User: The target is a DUF1367 family protein, with this sequence: MSEITLVKMHPTAIPEADRAAARRVLFGMVDGLGEKGKSQWRRFVNGLMRLEPGEMVEIRTHKERIGWYHRKHMALEQAVFESQEKFEEFESFRTWLKVGSGYVDWHPGPKGGVIPVPRSLSYSKLEQGDMEQVHTEMVKFLRTEHAGRTLWRHLNPLQRIDMVETILAGFNE

The starting minibinder is: RDRRDIRRAFDRFRRRFRRFYRRYRRSGDRSAFSEFILRLFIRRGRYLLEGLGRDLSDDEVFRALLR

Predicted complex (target, then binder):
Amino acid sequence: MSEITLVKMHPTAIPEADRAAARRVLFGMVDGLGEKGKSQWRRFVNGLMRLEPGEMVEIRTHKERIGWYHRKHMALEQAVFESQEKFEEFESFRTWLKVGSGYVDWHPGPKGGVIPVPRSLSYSKLEQGDMEQVHTEMVKFLRTEHAGRTLWRHLNPLQRIDMVETILAGFNE
Amino acid sequence: RDRRDIRRAFDRFRRRFRRFYRRYRRSGDRSAFSEFILRLFIRRGRYLLEGLGRDLSDDEVFRALLR
């Protein structure tokens, strides 16, 4: 999430022709999605045009820049889950994957020490750089001999390598 | 023996495949991703059957999974 604070500068009068041109460009190049979005966009632009010198506007933005990357990652997880024999439920597989790749918080354990607790993997809470790092660590973990033995216990080592590399190749990894 | 264990694994895998395939057929989903998943089922099925001493084509593996 990005937050931007805009301020109306000390006044330089803007000619009406320039205001009209700016409105034509803004409304012609970018619009809201659907009737509600179009109304919100018009209200926002008109509000900017009505600011008095010294007035401030806060803008909070969510840009869905990493949606394709999150979808790629989730599709990779699903492909591994569908092809493996150890886990019957996706959430059990995903917990194992998080722990194995180190995507955890460390909490006090009931017998002392610490235990790993998987973190939430929420698109709305991860920046693209963080998601890329999570993805990279999980891919690295999936390539380990331990992961292969867990996911495909009944396959030989060469077959396990073929399974994981076939899946990863489908996602350009 | 490993072969009995592999047979049980294949039977569990076959049941899982049939659940996936029923969804795949009902949805009408012929996306590249769904086709990729189908190929992964066949590839793993082939490896399990190789462990049981069977060398089958993709079509034969597919039919064995559907039984």

Advisor: All structures and binding outcomes here come from computational prediction rather than experiment.

User: What does R1N/D2S do to the binder?

Advisor: It is expected to help, so this mutant becomes the parent. Neither position, at the binder's N-terminus, holds a steady target contact before or after, and binder D5 loses its salt bridge to target R153. The contacts don't explain the gain.

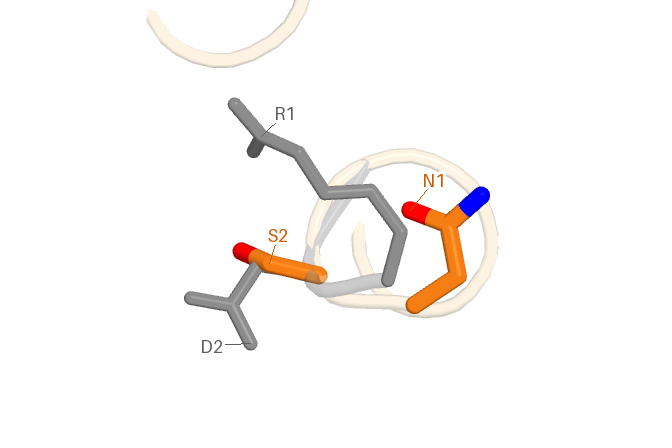
R1N/D2S, with no target residue near enough to draw; close-ups show old side chains in gray, new ones in orange and target residues in blue. The close-ups each come from a single predicted structure, whose polar contacts are dashed; the text counts only contacts that most of the models share.

User: What about F20R, in the first helix?

Advisor: Computed binding hardly moves, and the parent stays. F20 has no lasting target contact, and arginine only grazes target E82, forming no salt bridge despite their opposite charges.

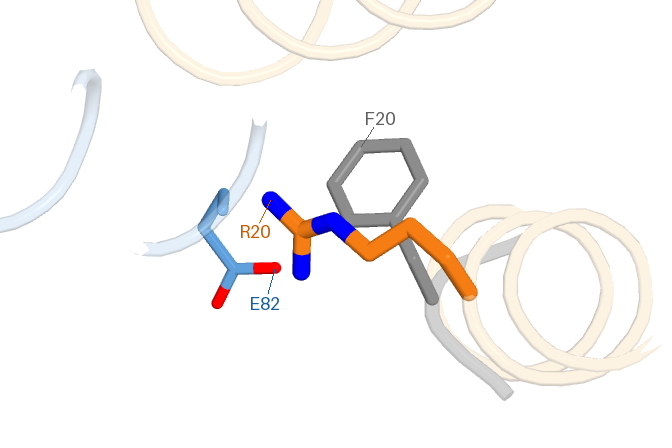
F20R beside target E82.

User: And F36W/R44K, in the second helix?

Advisor: The predicted effect is neutral, so neither is kept. Tryptophan retains the phenylalanine's contacts with target I167, G170 and F171 and adds A79. Lysine, still long and positive, preserves the salt bridge to target E85 and the contacts with W152 and M163, but drops a hydrogen bond to the S83 backbone.

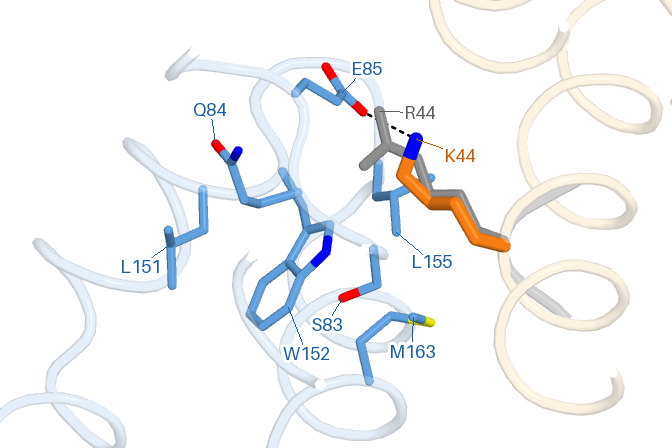
R44K with target S83, E85, W152, L155 and M163.

User: How does F36I/R43M fare?

Advisor: It comes out behind in the prediction. The smaller isoleucine reaches only target G170, losing I167 and F171. Methionine lies against target D162, M163 and T166 as arginine does, but lacks its salt bridge to D162 and hydrogen bond to T166. Either loss could be responsible.

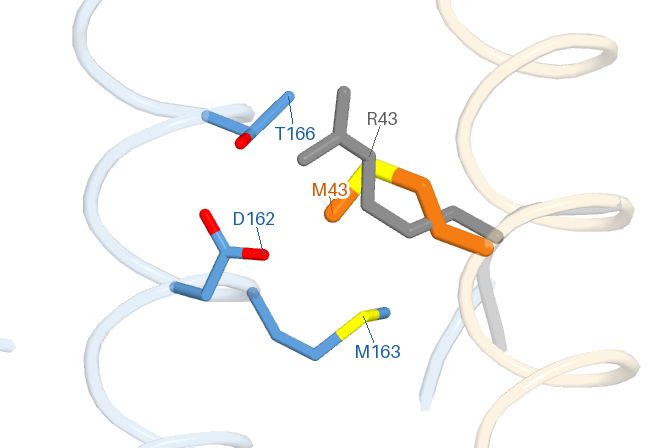
R43M with target D162, M163 and T166.

User: What happens with F33W/R43G?

Advisor: It is predicted to destabilize the complex severely. The mutant cannot be placed reliably on the target, so its contacts are unknown. In the parent, F33 rests against target A75 and Q78, where tryptophan might be too bulky. Glycine removes the R43 side chain that pairs with target D162 and may also loosen the helix.

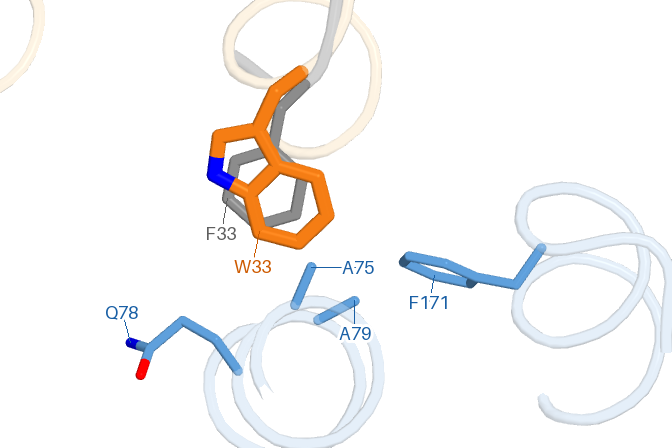
F33W with target A75, Q78, A79 and F171.

User: And F41M/E50Q?

Advisor: Computed binding goes up, making this the new parent. Position 41 brushes target E82 with either side chain, and glutamine keeps the glutamate's hydrogen bond to target Q159 while shedding its charge. Elsewhere, binder F20 gains contact with target E82, R23 forms a salt bridge to it, and binder L40 reaches target T166. These shifts may explain the gain, but neither substitution can be credited alone.

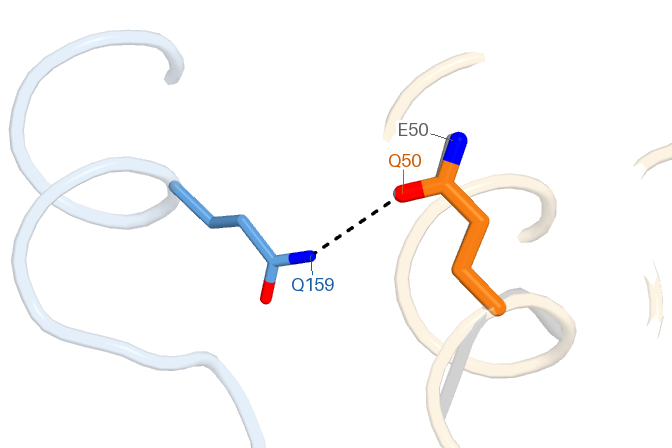
E50Q beside target Q159.

User: What does L48W do?

Advisor: It is expected to hurt badly. Leucine sits against target L155, whereas tryptophan makes only glancing contact there. Binder Q50 also loses its hydrogen bond to target Q159, and F36 loses target F171. The large ring probably fits poorly and shifts the helix, outweighing a new salt bridge from binder R12 to target E88.

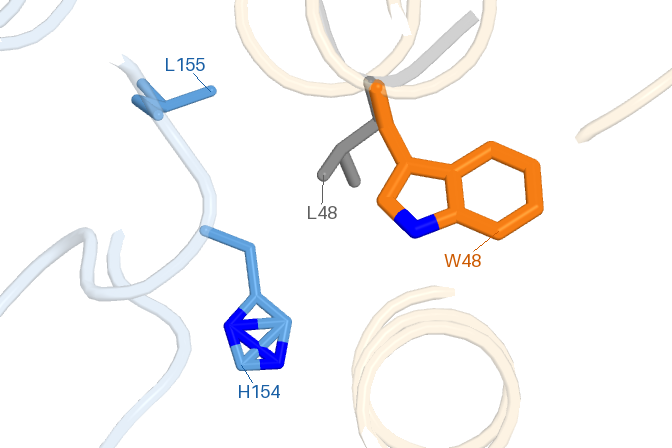
L48W with target H154 and L155.

User: How about F36L/Y47E?

Advisor: The predicted effect is strongly negative, with no dependable binding arrangement. The parent's Y47 lies across target L155, Q159, D162 and M163 and hydrogen bonds to D162. Glutamate would remove that ring and put a negative charge near the aspartate. Leucine may also cover less of target I167, G170 and F171 than F36 does.

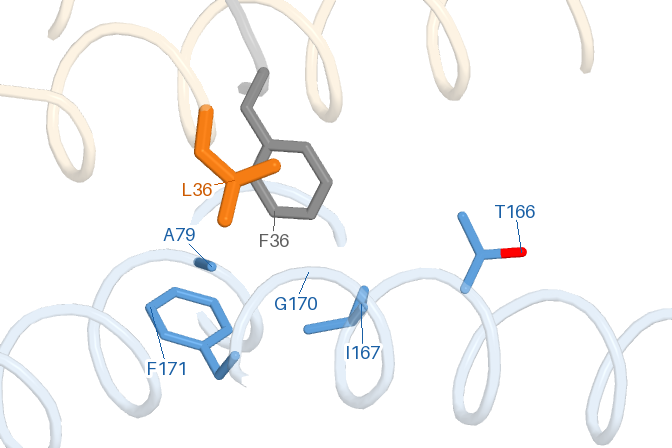
F36L with target A79, T166, I167, G170 and F171.

User: And R44V?

Advisor: This mutant comes out ahead in the prediction and becomes the parent. Valine gives up the salt bridge to target E85, but keeps contact with W152 and M163 and adds S83. Binder L40 gains target M163 while losing T166. A compact nonpolar side chain seems to suit this partly hydrophobic spot, and the salt bridge appears dispensable.

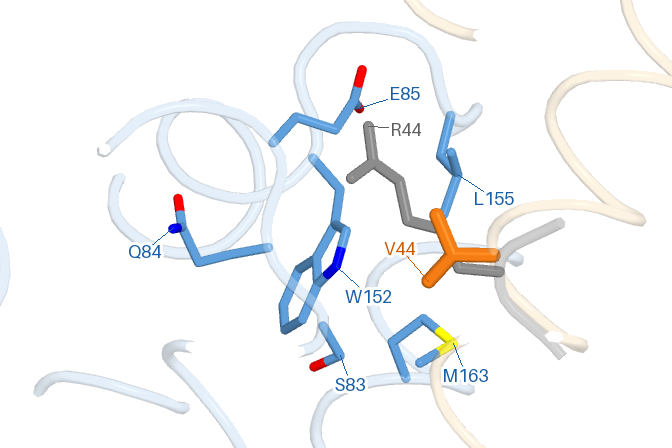
R44V with target S83, E85, W152, L155 and M163.

User: What is the result for I6L/Y47F?

Advisor: Computed binding falls sharply, and the prediction settles on no trustworthy placement. The parent's I6 only skims target H154. Phenylalanine keeps the ring of Y47 but lacks the hydroxyl that bonds to target D162. That is the likelier cause, though I6L cannot be excluded.

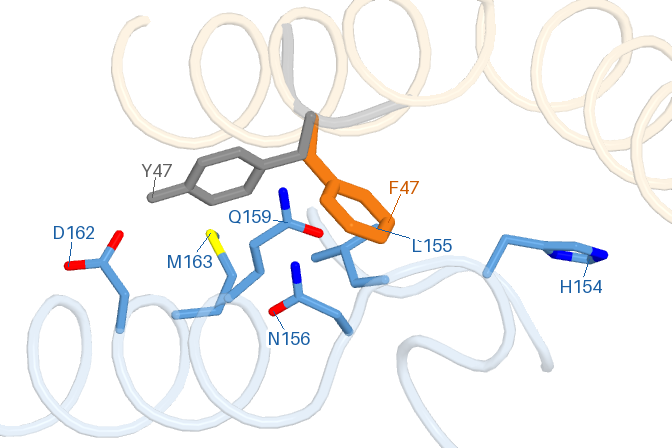
Y47F laid onto the parent's pose, with target L155, Q159, D162 and M163.

User: What about R19H/F33L?

Advisor: It comes out level in the prediction and is not carried forward. Histidine loses the salt bridge from R19 to target E88. Leucine keeps target A75 but lets go of Q78, which binder I37 picks up. Neither lost contact looks essential.

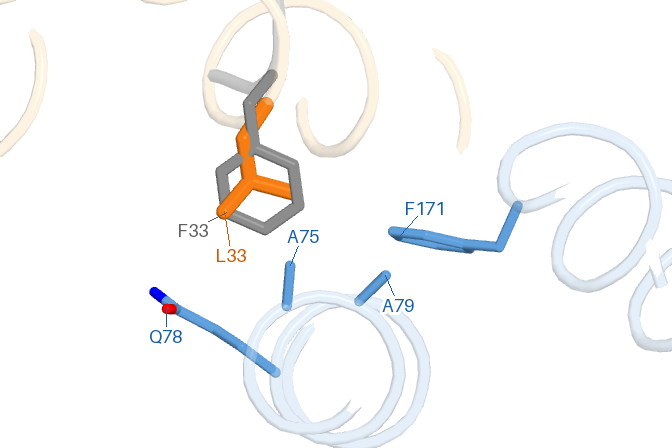
F33L with target A75, Q78, A79 and F171.

User: And F20M/F33Y?

Advisor: Little change is predicted, so the parent stands. Methionine takes over the contact of F20 with target E82. Tyrosine hydrogen bonds to the backbone of target A75 and trades Q78 for F171. Binder R23 and M41 both lose target E82, which may offset the new bond.

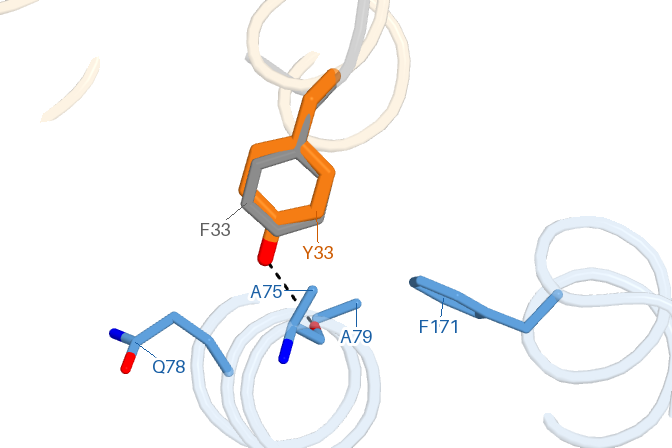
F33Y with target A75, Q78, A79 and F171.

User: How does M41T/Y47K do?

Advisor: It falls far behind in the prediction, leaving no credible complex to inspect. Lysine could in principle pair with target D162, but it lacks the flat ring that covers L155 and M163. Threonine may also cost the contact of M41 with target E82, so the blame cannot be assigned.

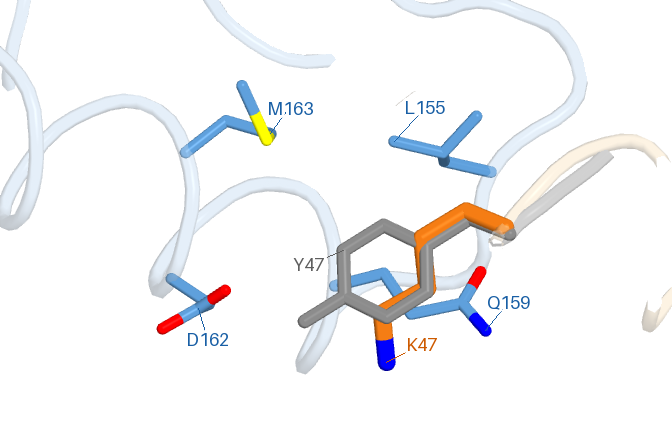
Y47K laid onto the parent's pose, with target L155, Q159, D162 and M163.

User: What does A9N/V44D give?

Advisor: Computed binding is about the same, and neither is adopted. Asparagine, in the first helix, keeps the alanine's contact with target H154 and adds a hydrogen bond to E85. Aspartate loses target S83 and W152 and brings its charge close to the like-charged E85. A gain and a penalty may be cancelling.

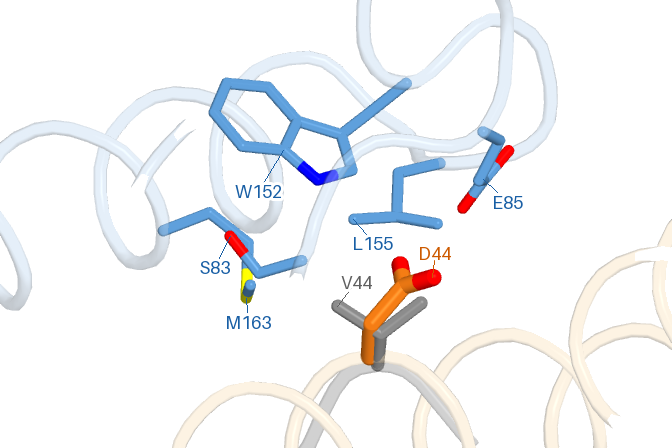
V44D with target S83, E85, W152, L155 and M163.

User: And Y47H?

Advisor: It is expected neither to help nor to hurt, so tyrosine stays. Histidine keeps the contacts with target L155, Q159 and M163 and the hydrogen bond to D162, and adds a backbone hydrogen bond with Q159. A ring that can donate a hydrogen bond seems to be what counts. Glutamate, phenylalanine and lysine each lack one or both features, though each comes with a second substitution.

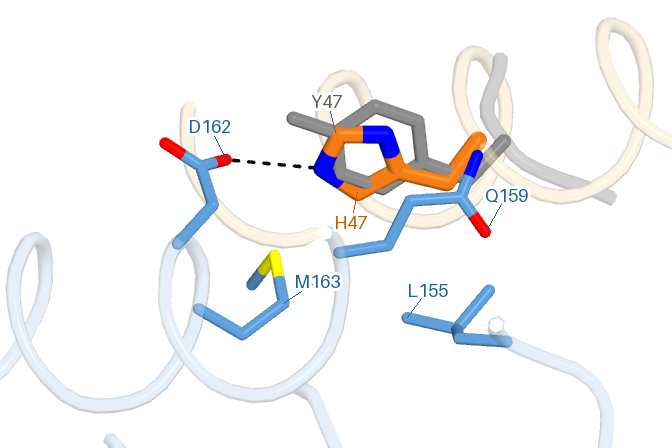
Y47H with target L155, Q159, D162 and M163.

User: What about R12S/V44Q?

Advisor: This pair is predicted to destabilize the complex substantially. R12 has only a marginal contact with target H154, and serine instead hydrogen bonds to target E88. Glutamine keeps target S83 but loses W152 and M163, while binder R16 loses its bond to the backbone of target F81. Losing M163, which arginine, lysine, valine and aspartate at position 44 all touch, may matter, but R12S could contribute too.

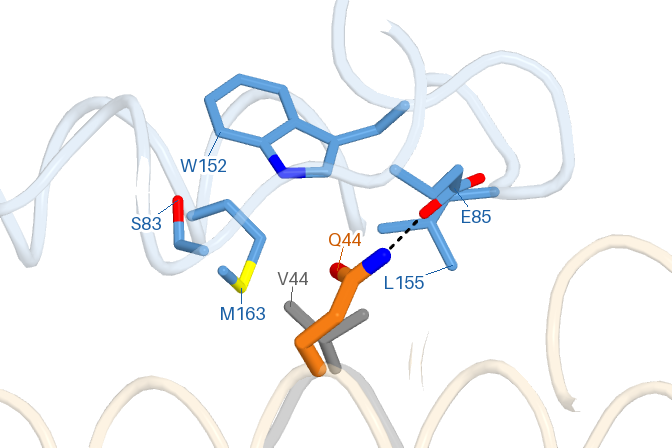
V44Q with target S83, E85, W152, L155 and M163.

User: And F33L by itself?

Advisor: The predicted effect is negligible, and the parent is retained. Leucine again holds target A75 while binder I37 takes over Q78, so position 33 apparently does not need an aromatic ring.

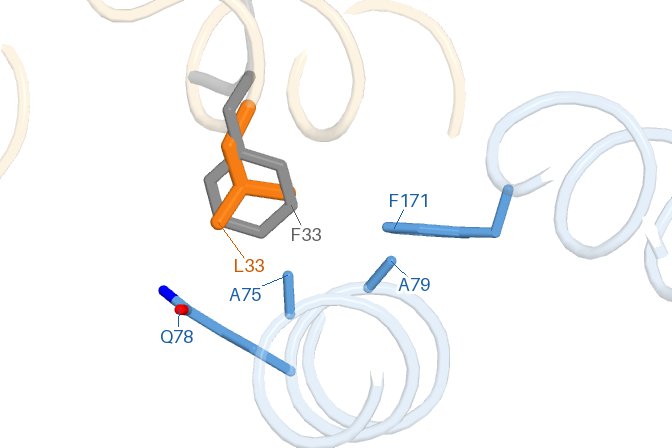
F33L with target A75, Q78, A79 and F171.

User: Which design is best overall?

Advisor: The one carrying R1N/D2S/F41M/R44V/E50Q, which comes out far ahead of the start in the prediction and has a confidently modelled interface.

Its sequence is: NSRRDIRRAFDRFRRRFRRFYRRYRRSGDRSAFSEFILRLMIRVGRYLLQGLGRDLSDDEVFRALLR

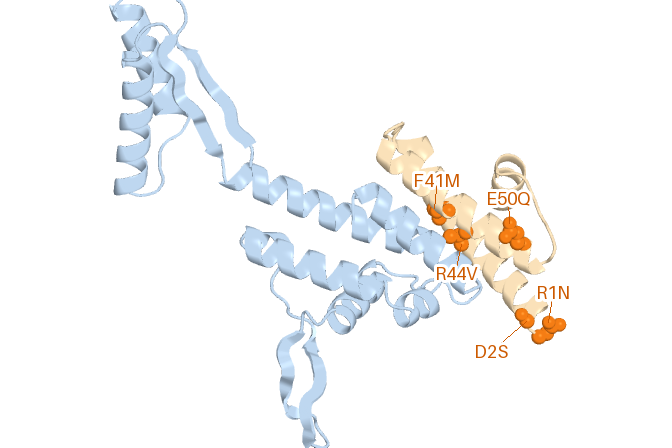
The final complex, with the target in pale blue, the binder in pale orange and side chains that differ from the start as orange spheres.

User: What does this target want from a binder?

Advisor: The predictions favor a helix that lays nonpolar side chains along the target, with hydrogen bonds beside them. Binder position 47 appears to need a hydrogen-bonding ring, tyrosine or histidine, covering target L155 and M163 and bonding to D162. Valine suits position 44, against target W152 and M163, and leucine suits 48, against L155. Mutants with a large aromatic at 36, near target I167, and arginine at 43, paired with D162, fare better, though those positions are never changed alone.

In the best design, binder I37 and L40 add contact with target A79, M163 and I167, and Q50 bonds to target Q159. From the first helix, R16 bonds to the backbone of target F81, Q84 and F87, and R23 pairs with E82. Binder positions 19, 20 and 33 look more forgiving.

The predictions argue most directly against tryptophan at 48. With less certainty, they disfavor losing the ring or its hydrogen bond at 47, shrinking 36, removing arginine at 43, and the pairs F33W/R43G and R12S/V44Q.